Side-chain replacements in a minibinder against ribosomal protein bS6

A tryptophan lies on the beta sheet of small ribosomal subunit protein bS6 from Chloroflexota, its broad ring forming part of a site lined with aliphatic residues, tyrosines and arginines. This protein was the target of an 83-residue helical minibinder. Every structure described here, and every gain, loss or neutral effect, was a computational estimate rather than a measurement.

Target sequence: MRSYELVFIVHPDVDGDNLTAVIDRVKELVQRDGGKVVQTKPWGMRRLAYPIQKRWEGQYVLMQLELNPQGVSALERGLGLTEQIMRYLTVRLEEEMTPAPKEPEPDQVLDDTQSLESAAE

Starting binder sequence: QKSRFDRLLERAGGSPFAIILRVALREPFSDRSFREALQAIKSRYADLLRGVDIEQILRNAKSAEDRQNLLIQLAAAIKEGSQ

Backbone model:
Amino acid sequence: MRSYELVFIVHPDVDGDNLTAVIDRVKELVQRDGGKVVQTKPWGMRRLAYPIQKRWEGQYVLMQLELNPQGVSALERGLGLTEQIMRYLTVRLEEEMTPAPKEPEPDQVLDDTQSLESAAE
Amino acid sequence: QKSRFDRLLERAGGSPFAIILRVALREPFSDRSFREALQAIKSRYADLLRGVDIEQILRNAKSAEDRQNLLIQLAAAIKEGSQ
């Protein structure tokens, strides 16, 4: 599991109930590959610096995700098939330099019995 | 000649989209940071931005919110076009 930031821009004509449906669909895409949506920040209608599909507005939604790297391609494919989403961007967040990722995820310790954290250098 | 943006790219392993999002979403948004990020985007992705009037876009992106929107919009477009 790695942390990702997802930003997507929803067509400005999508109303409030349909926007919620789009957001829920994206959550389902993430969860379908075993991922987790940590936080969702709908920024609302924003002015675009240049037009997309001849529109000068778009609805920005940010999500913080935890996702296996292998699931990113499937997520982005599903986003691209979602008609109401005009643009999307998924970016892995680097935690940086932790010699031993100490996420006490129970399963990884057992599989890498070589004591995952002991030799991290 | 190395910009702050270039140094961030080196530390992040060369993912410009991660750096663009970090500038847009997480770091305090200074005029210098915005200009450095935008200049790096223009320099690295000039072919994809051909035909885009960056100067007009900059004139339209005066607030911090506008600048966040612009950087995110550009990063998404570049990722799609570099497919």
């Amino acid at each position: 599991m790695r942390s990702y930031e997802l930003v997507f821009i929803v067509h400005p004509d999508v109303d409030g109930d349909n926007l919620t449906a789009v957001i829920d669909r994206v959550k389902e895409l993430v969860q379908r590959d075993g991922g987790k949506v940590v936080q969702t920040k709908p920024w609302g209608m924003r002015r675009l610096a240049y037009p997309i599909q001849k529109r000068w507005e778009g609805q920005y939604v940010l999500m913080q995700l935890e996702l296996n790297p292998q699931g990113v391609s499937a997520l982005e494919r599903g986003l691209g098939l979602t008609e109401q989403i005009m643009r999307y961007l998924t970016v892995r967040l680097e935690e940086e330099m932790t010699p031993a990722p100490k996420e006490p995820e129970p399963d990884q310790v057992l599989d890498d019995t070589q004591s995952l954290e002991s030799a991290a250098e | 000649q190395k910009s702050r943006f270039d140094r961030l790219l080196e530390r992040a392993g060369g993912s410009p989209f991660a750096i663009i999002l970090r500038v847009a979403l997480r770091e305090p948004f200074s005029d210098r940071s915005f200009r450095e990020a935008l200049q790096a985007i223009k320099s690295r992705y000039a072919d994809l931005l051909r035909g885009v009037d960056i100067e007009q876009i900059l004139r339209n992106a005066k607030s911090a919110e506008d600048r966040q929107n612009l950087l995110i919009q550009l990063a998404a477009a570049i990722k799609e076009g570099s497919q």

The tryptophan was target W43. In the starting model, binder helix 2 lay against it and against target E5, V7, L62, L89 and V91. Binder helix 5 ran from target R46 and Y60 past the loop carrying A49 and Y50 to R87. Each trial was made on, and compared with, the best design so far, called the incumbent.

Trial 1 was A76M, in helix 5: probably a better binder, by prediction. The alanine had rested only against target R87, whereas methionine also reached V7, I9, Y88 and L89. The binder shifted, giving up the contact of its L21 with target L89 and a backbone hydrogen bond from its N69 to target Y60. The long, flexible side chain presumably repaid these losses by covering more nonpolar surface. A76M was carried forward.

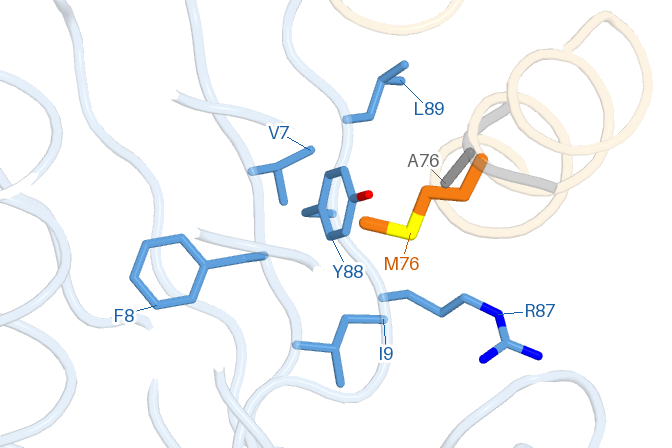
A76M, with the old side chain in gray, the new one in orange, and target V7, F8, I9, R87, Y88 and L89 in blue. These views use one predicted model apiece and draw its polar contacts as dashes; a bond that most other predictions lack is treated as absent in the text.

In trial 2, the combined R4L, A12G and L21A change was predicted to be neutral for binding. Binder position 4 had no lasting target contact either way, and position 12 lost one with target M97. In helix 2, L21 had lain against target E5, V7 and V91, while alanine only grazed L89 and V91. The contacts did not explain why these losses were tolerated. The incumbent stayed.

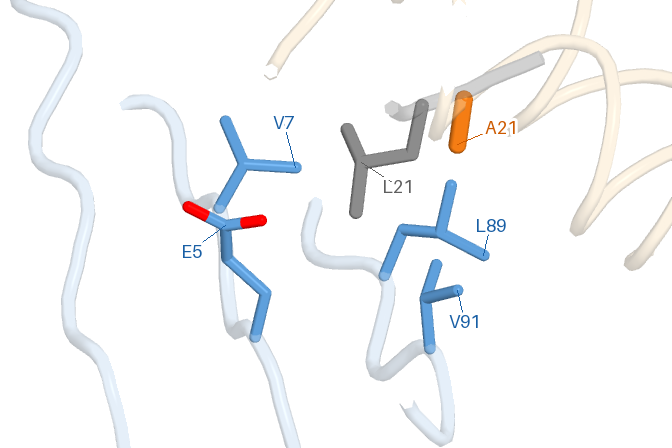
L21A beside target E5, V7, L89 and V91.

Trial 3 checked S30F and V52I in silico, and the pair looked like an upgrade. Both lay in binder loops. Position 30 made no stable contact before or after, but isoleucine at 52 settled against target Y50, which valine had only brushed. Its extra carbon may have helped cover the aromatic ring, although this trial did not separate the replacements. Binder L70 lost contact with Y50, and both replacements entered the incumbent.

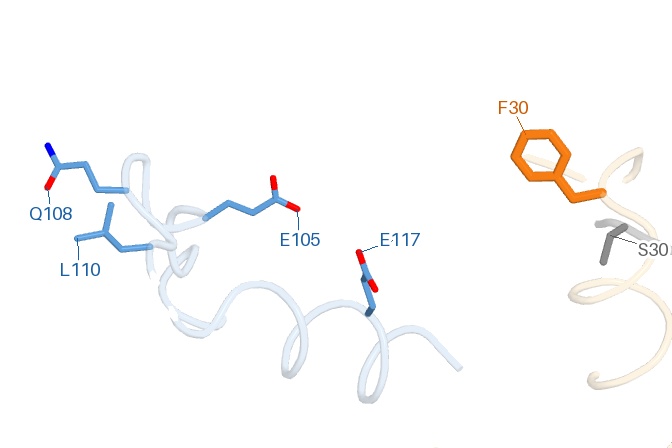
S30F with target E105, Q108, L110 and E117.

With A18V, L25M and N69G in trial 4, predicted binding weakened greatly. Binder V18 gained packing against target V91, but M25 lost the leucine's contacts with W43 and L62. Binder N69 had lain against target R46 and Y60 and hydrogen-bonded to R46 and the R47 backbone; glycine merely skimmed Y60. Glycine also tends to destabilize helices, so several causes were plausible. None of the three was kept.

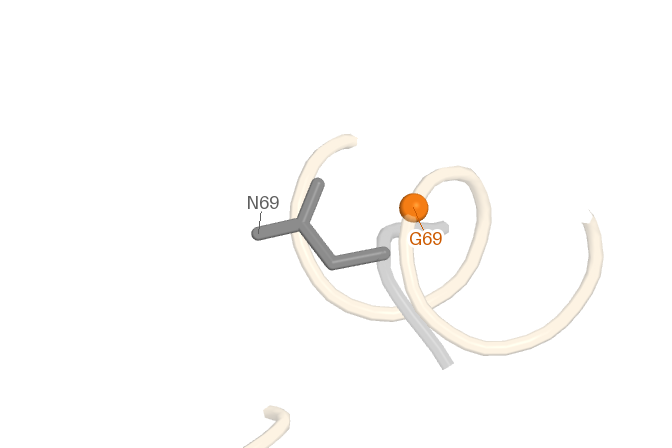
N69G, with no target residue near enough to be drawn.

For Q68W, trial 5, the computation gave much weaker binding to the target. The glutamine, in helix 5, had leaned on target W43 and hydrogen-bonded to R46, while tryptophan found no consistent partner. As the binder moved, its N69 lost a hydrogen bond to target R46 and its K79 lost a salt bridge to target E76. The ring was probably too bulky for this spot, and Q68 stayed.

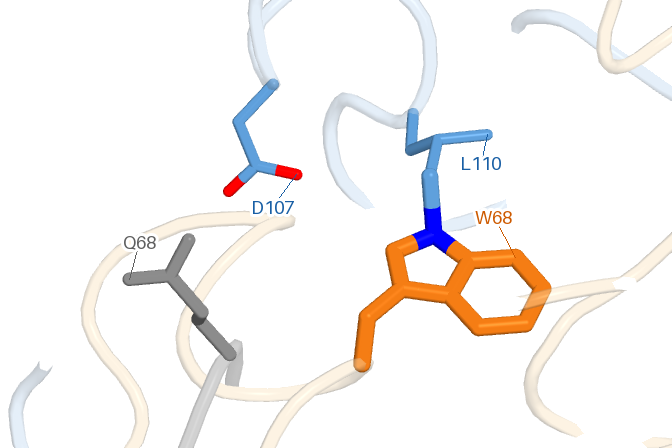
Q68W with target D107 and L110.

In trial 6, A18L and I72Y appeared highly detrimental to modelled binding. Binder A18 had just reached target V91 and R92, and binder I72 had nestled against V7, W43 and Y60. The variant could not be placed reliably on the target, so its contacts were unknown. Crowding by either larger side chain was a reasonable guess. The incumbent was unchanged.

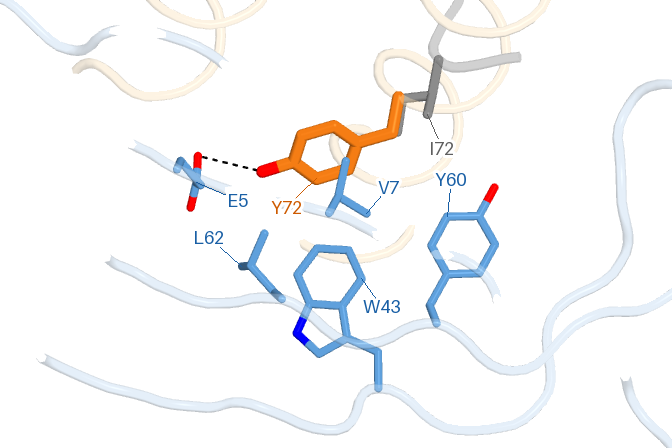
I72Y among target E5, V7, W43, Y60 and L62.

Trial 7 was K2R, Q39L and Q73N: a much worse binder, by prediction. Binder positions 2 and 39 had no regular target partners. Binder Q73 had lain along target L48, A49 and Y50, hydrogen-bonding to the backbones of A49 and Y50 and, through its own backbone, to Y50. Asparagine, one carbon shorter, kept the packing and the A49 bond but lost the bonds to Y50. Insufficient reach was a likely cause, though not an isolated one. The set was dropped.

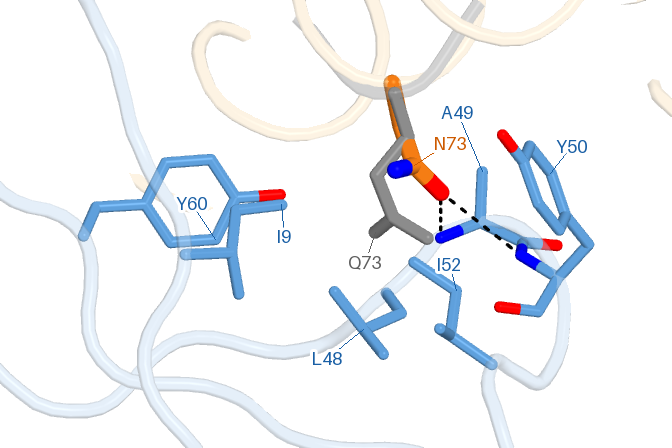
Q73N beside target L48, A49, Y50, I52 and Y60.

In trial 8, the Q68N and A75R change was predicted to hurt binding badly. It shortened the glutamine that had met target W43 and R46, and put a long, charged residue where alanine had scarcely reached target L89. No trustworthy arrangement of the complex emerged, so contacts could not show which replacement mattered. Neither was retained.

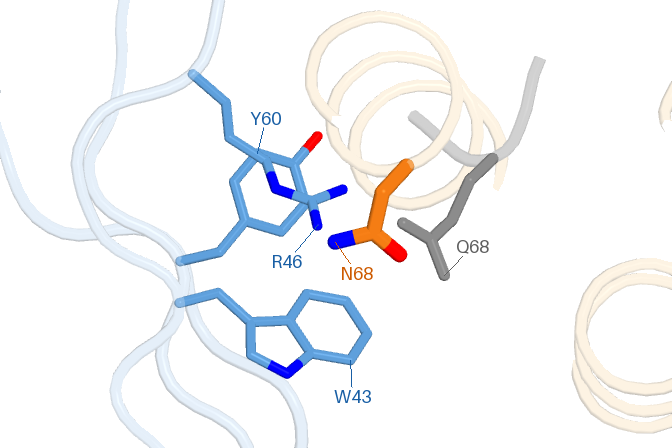
Q68N with target W43, R46 and Y60.

Checked in silico in trial 9, N69D looked like a large downgrade. Aspartate still lay against target R46 and Y60 and formed a salt bridge with R46, but the hydrogen bond to the R47 backbone disappeared. An amide can donate a hydrogen bond to a backbone carbonyl, and a charged carboxylate cannot. That ability apparently mattered more here than complementary charge, and N69 remained.

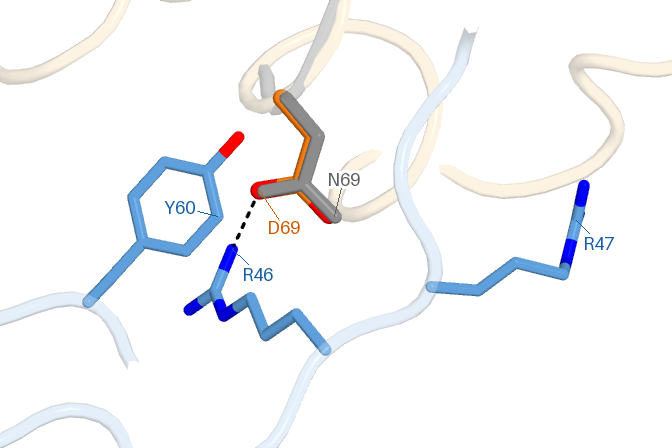
N69D beside target R46, R47 and Y60.

With Q68E in trial 10, computed binding weakened. Glutamate exchanged the hydrogen bond to target R46 for a salt bridge and lost the packing against W43. The setback was smaller than with tryptophan, perhaps because glutamate preserved the shape of glutamine and a link to R46. Charged groups are costly to strip of water, so a new salt bridge need not be a net gain. Q68 was kept.

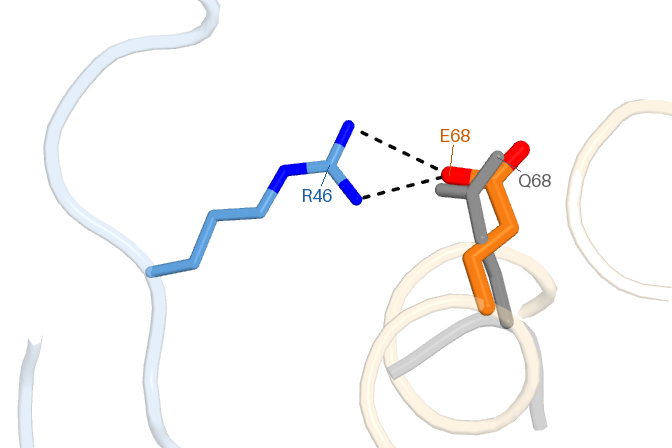
Q68E beside target R46.

The computed result for N69Y, trial 11, was far weaker binding. Tyrosine spread over target W43, R46 and Y60, and its backbone bonded to Y60, but the asparagine's hydrogen bonds to R46 and the R47 backbone were gone. Binder Q68 also lost its bond to R46, and binder E65 its packing there. Added aromatic contact seemed a poor substitute for this polar network. The incumbent stood.

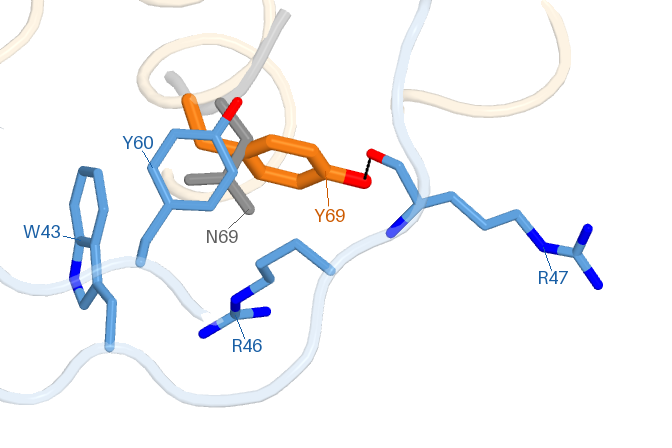
N69Y among target W43, R46, R47 and Y60.

In trial 12, L70A appeared strongly beneficial to predicted binding. Leucine in helix 5 had pressed against target A49, which alanine only just touched. The binder resettled, bringing its A18 against target V91 and its L21 against V7 and L89, while its I57 left Y50. Removing bulk beside the target loop may have let helix 2 sit better on the sheet. L70A joined the incumbent.

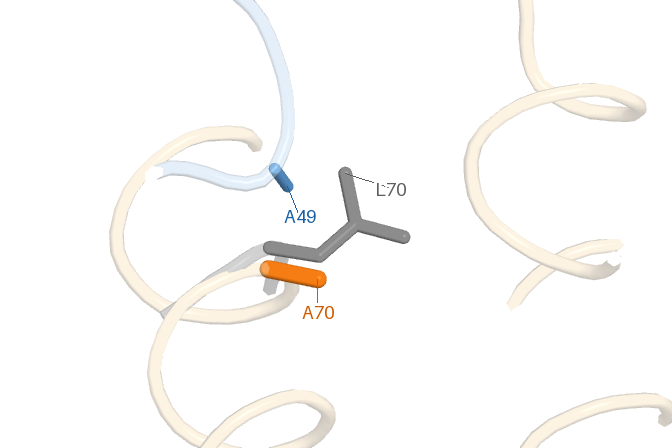
L70A beside target A49.

Trial 13 was R26K, F30S and Q73M: probably a neutral change, according to the model. Lysine lost the arginine's salt bridge to target E5, and binder position 30 remained without a partner. Methionine gave up the glutamine's side-chain hydrogen bonds but kept its backbone bond to target Y50 and extended its packing to target I52. Binder L25 also gained contact with target L62. Nonpolar gains may have offset polar losses. The set was not adopted.

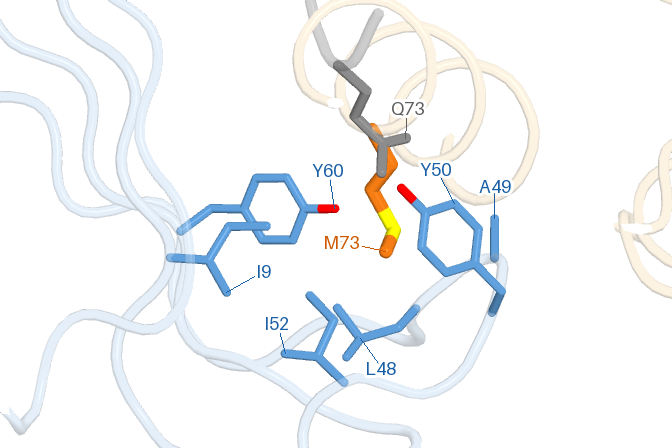
Q73M with target I9, L48, A49, Y50, I52 and Y60.

In trial 14, the K2R, F17H and F30S change was predicted to help binding. Binder positions 2 and 30 had no persistent target contacts. In helix 2, F17 had rested on target V91, whereas histidine only brushed L89 and V91. Binder I72 lost target W43, and binder K79 lost its salt bridge to target E76. These contacts did not account for the gain, and no single replacement could be credited. All three were carried forward, restoring the original serine at 30.

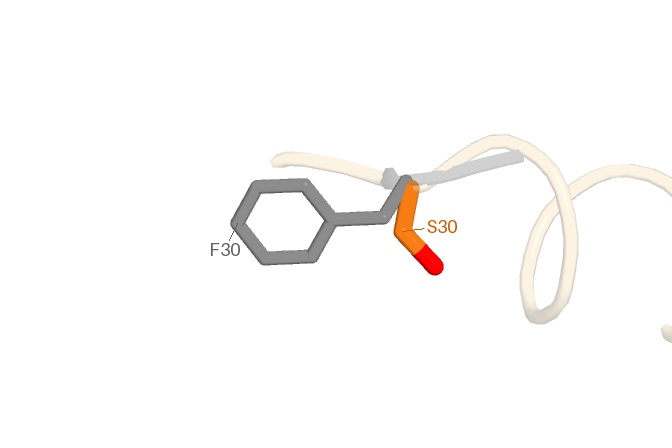
F30S, with no target residue close enough to be shown.

Trial 15 checked Q73E in silico, and it looked like a wash. Glutamate kept the packing along the target loop, the bond to the A49 backbone and its own backbone bond to Y50. It lost the bond to the Y50 backbone but gained bonds to target Y60 and R87, while binder I72 lost target V7. The exchanges seemingly balanced, and Q73 stayed.

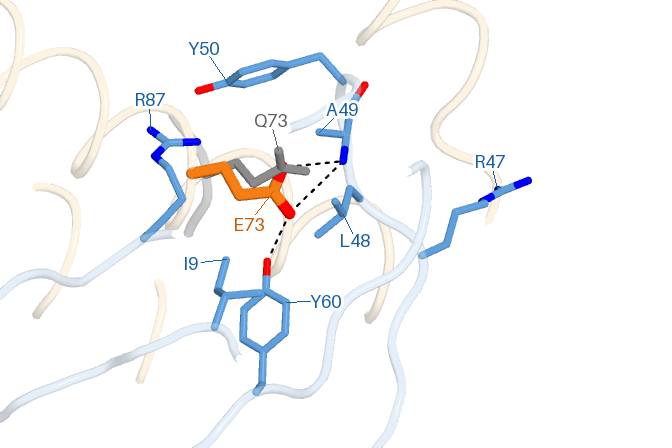
Q73E among target L48, A49, Y50, Y60 and R87.

In trial 16, I57V appeared inconsequential for predicted binding. Both side chains, in binder helix 4, lay against target A49, which suggested that isoleucine's extra carbon added little. The incumbent kept I57.

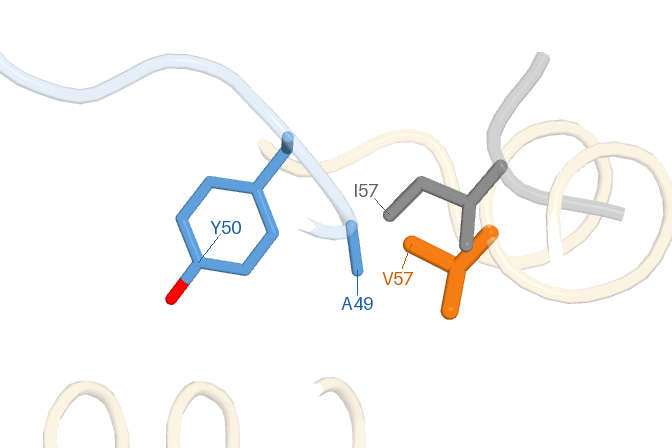
I57V beside target A49 and Y50.

The best design overall was the incumbent from trial 14. It differed from the start by K2R, F17H, V52I, L70A and A76M, and was predicted to bind far better, with a confidently modelled interface.

Final binder sequence: QRSRFDRLLERAGGSPHAIILRVALREPFSDRSFREALQAIKSRYADLLRGIDIEQILRNAKSAEDRQNALIQLAMAIKEGSQ

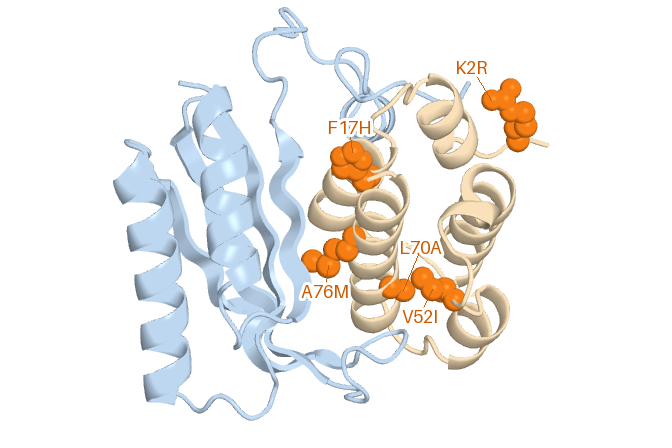
The final complex, with the target in pale blue, the binder in pale orange and the side chains that differ from the start as orange spheres.

The predictions favored an interface carried mainly by binder helix 5. They preferred neutral amides at 68 and 69, with glutamine meeting target W43 and R46 and asparagine bonding to R46 and the R47 backbone. They also favored a small residue at 70, beside target A49, and a long nonpolar one at 76, reaching V7, I9 and L89. Position 73 seemed to need length more than a particular polarity, since glutamate and, in combination, methionine matched glutamine. Binder I72 against target V7 and Y60, binder I52 against Y50, and helix 2 on the sheet supplied further packing.

The predictions disfavored acids or large aromatic rings at 68 and 69, even when these made new salt bridges or wider contacts. Shorter side chains at 68, 69 or 73, tyrosine at 72 and arginine at 75 also belonged to poorly ranked variants, though each was tried only alongside other replacements.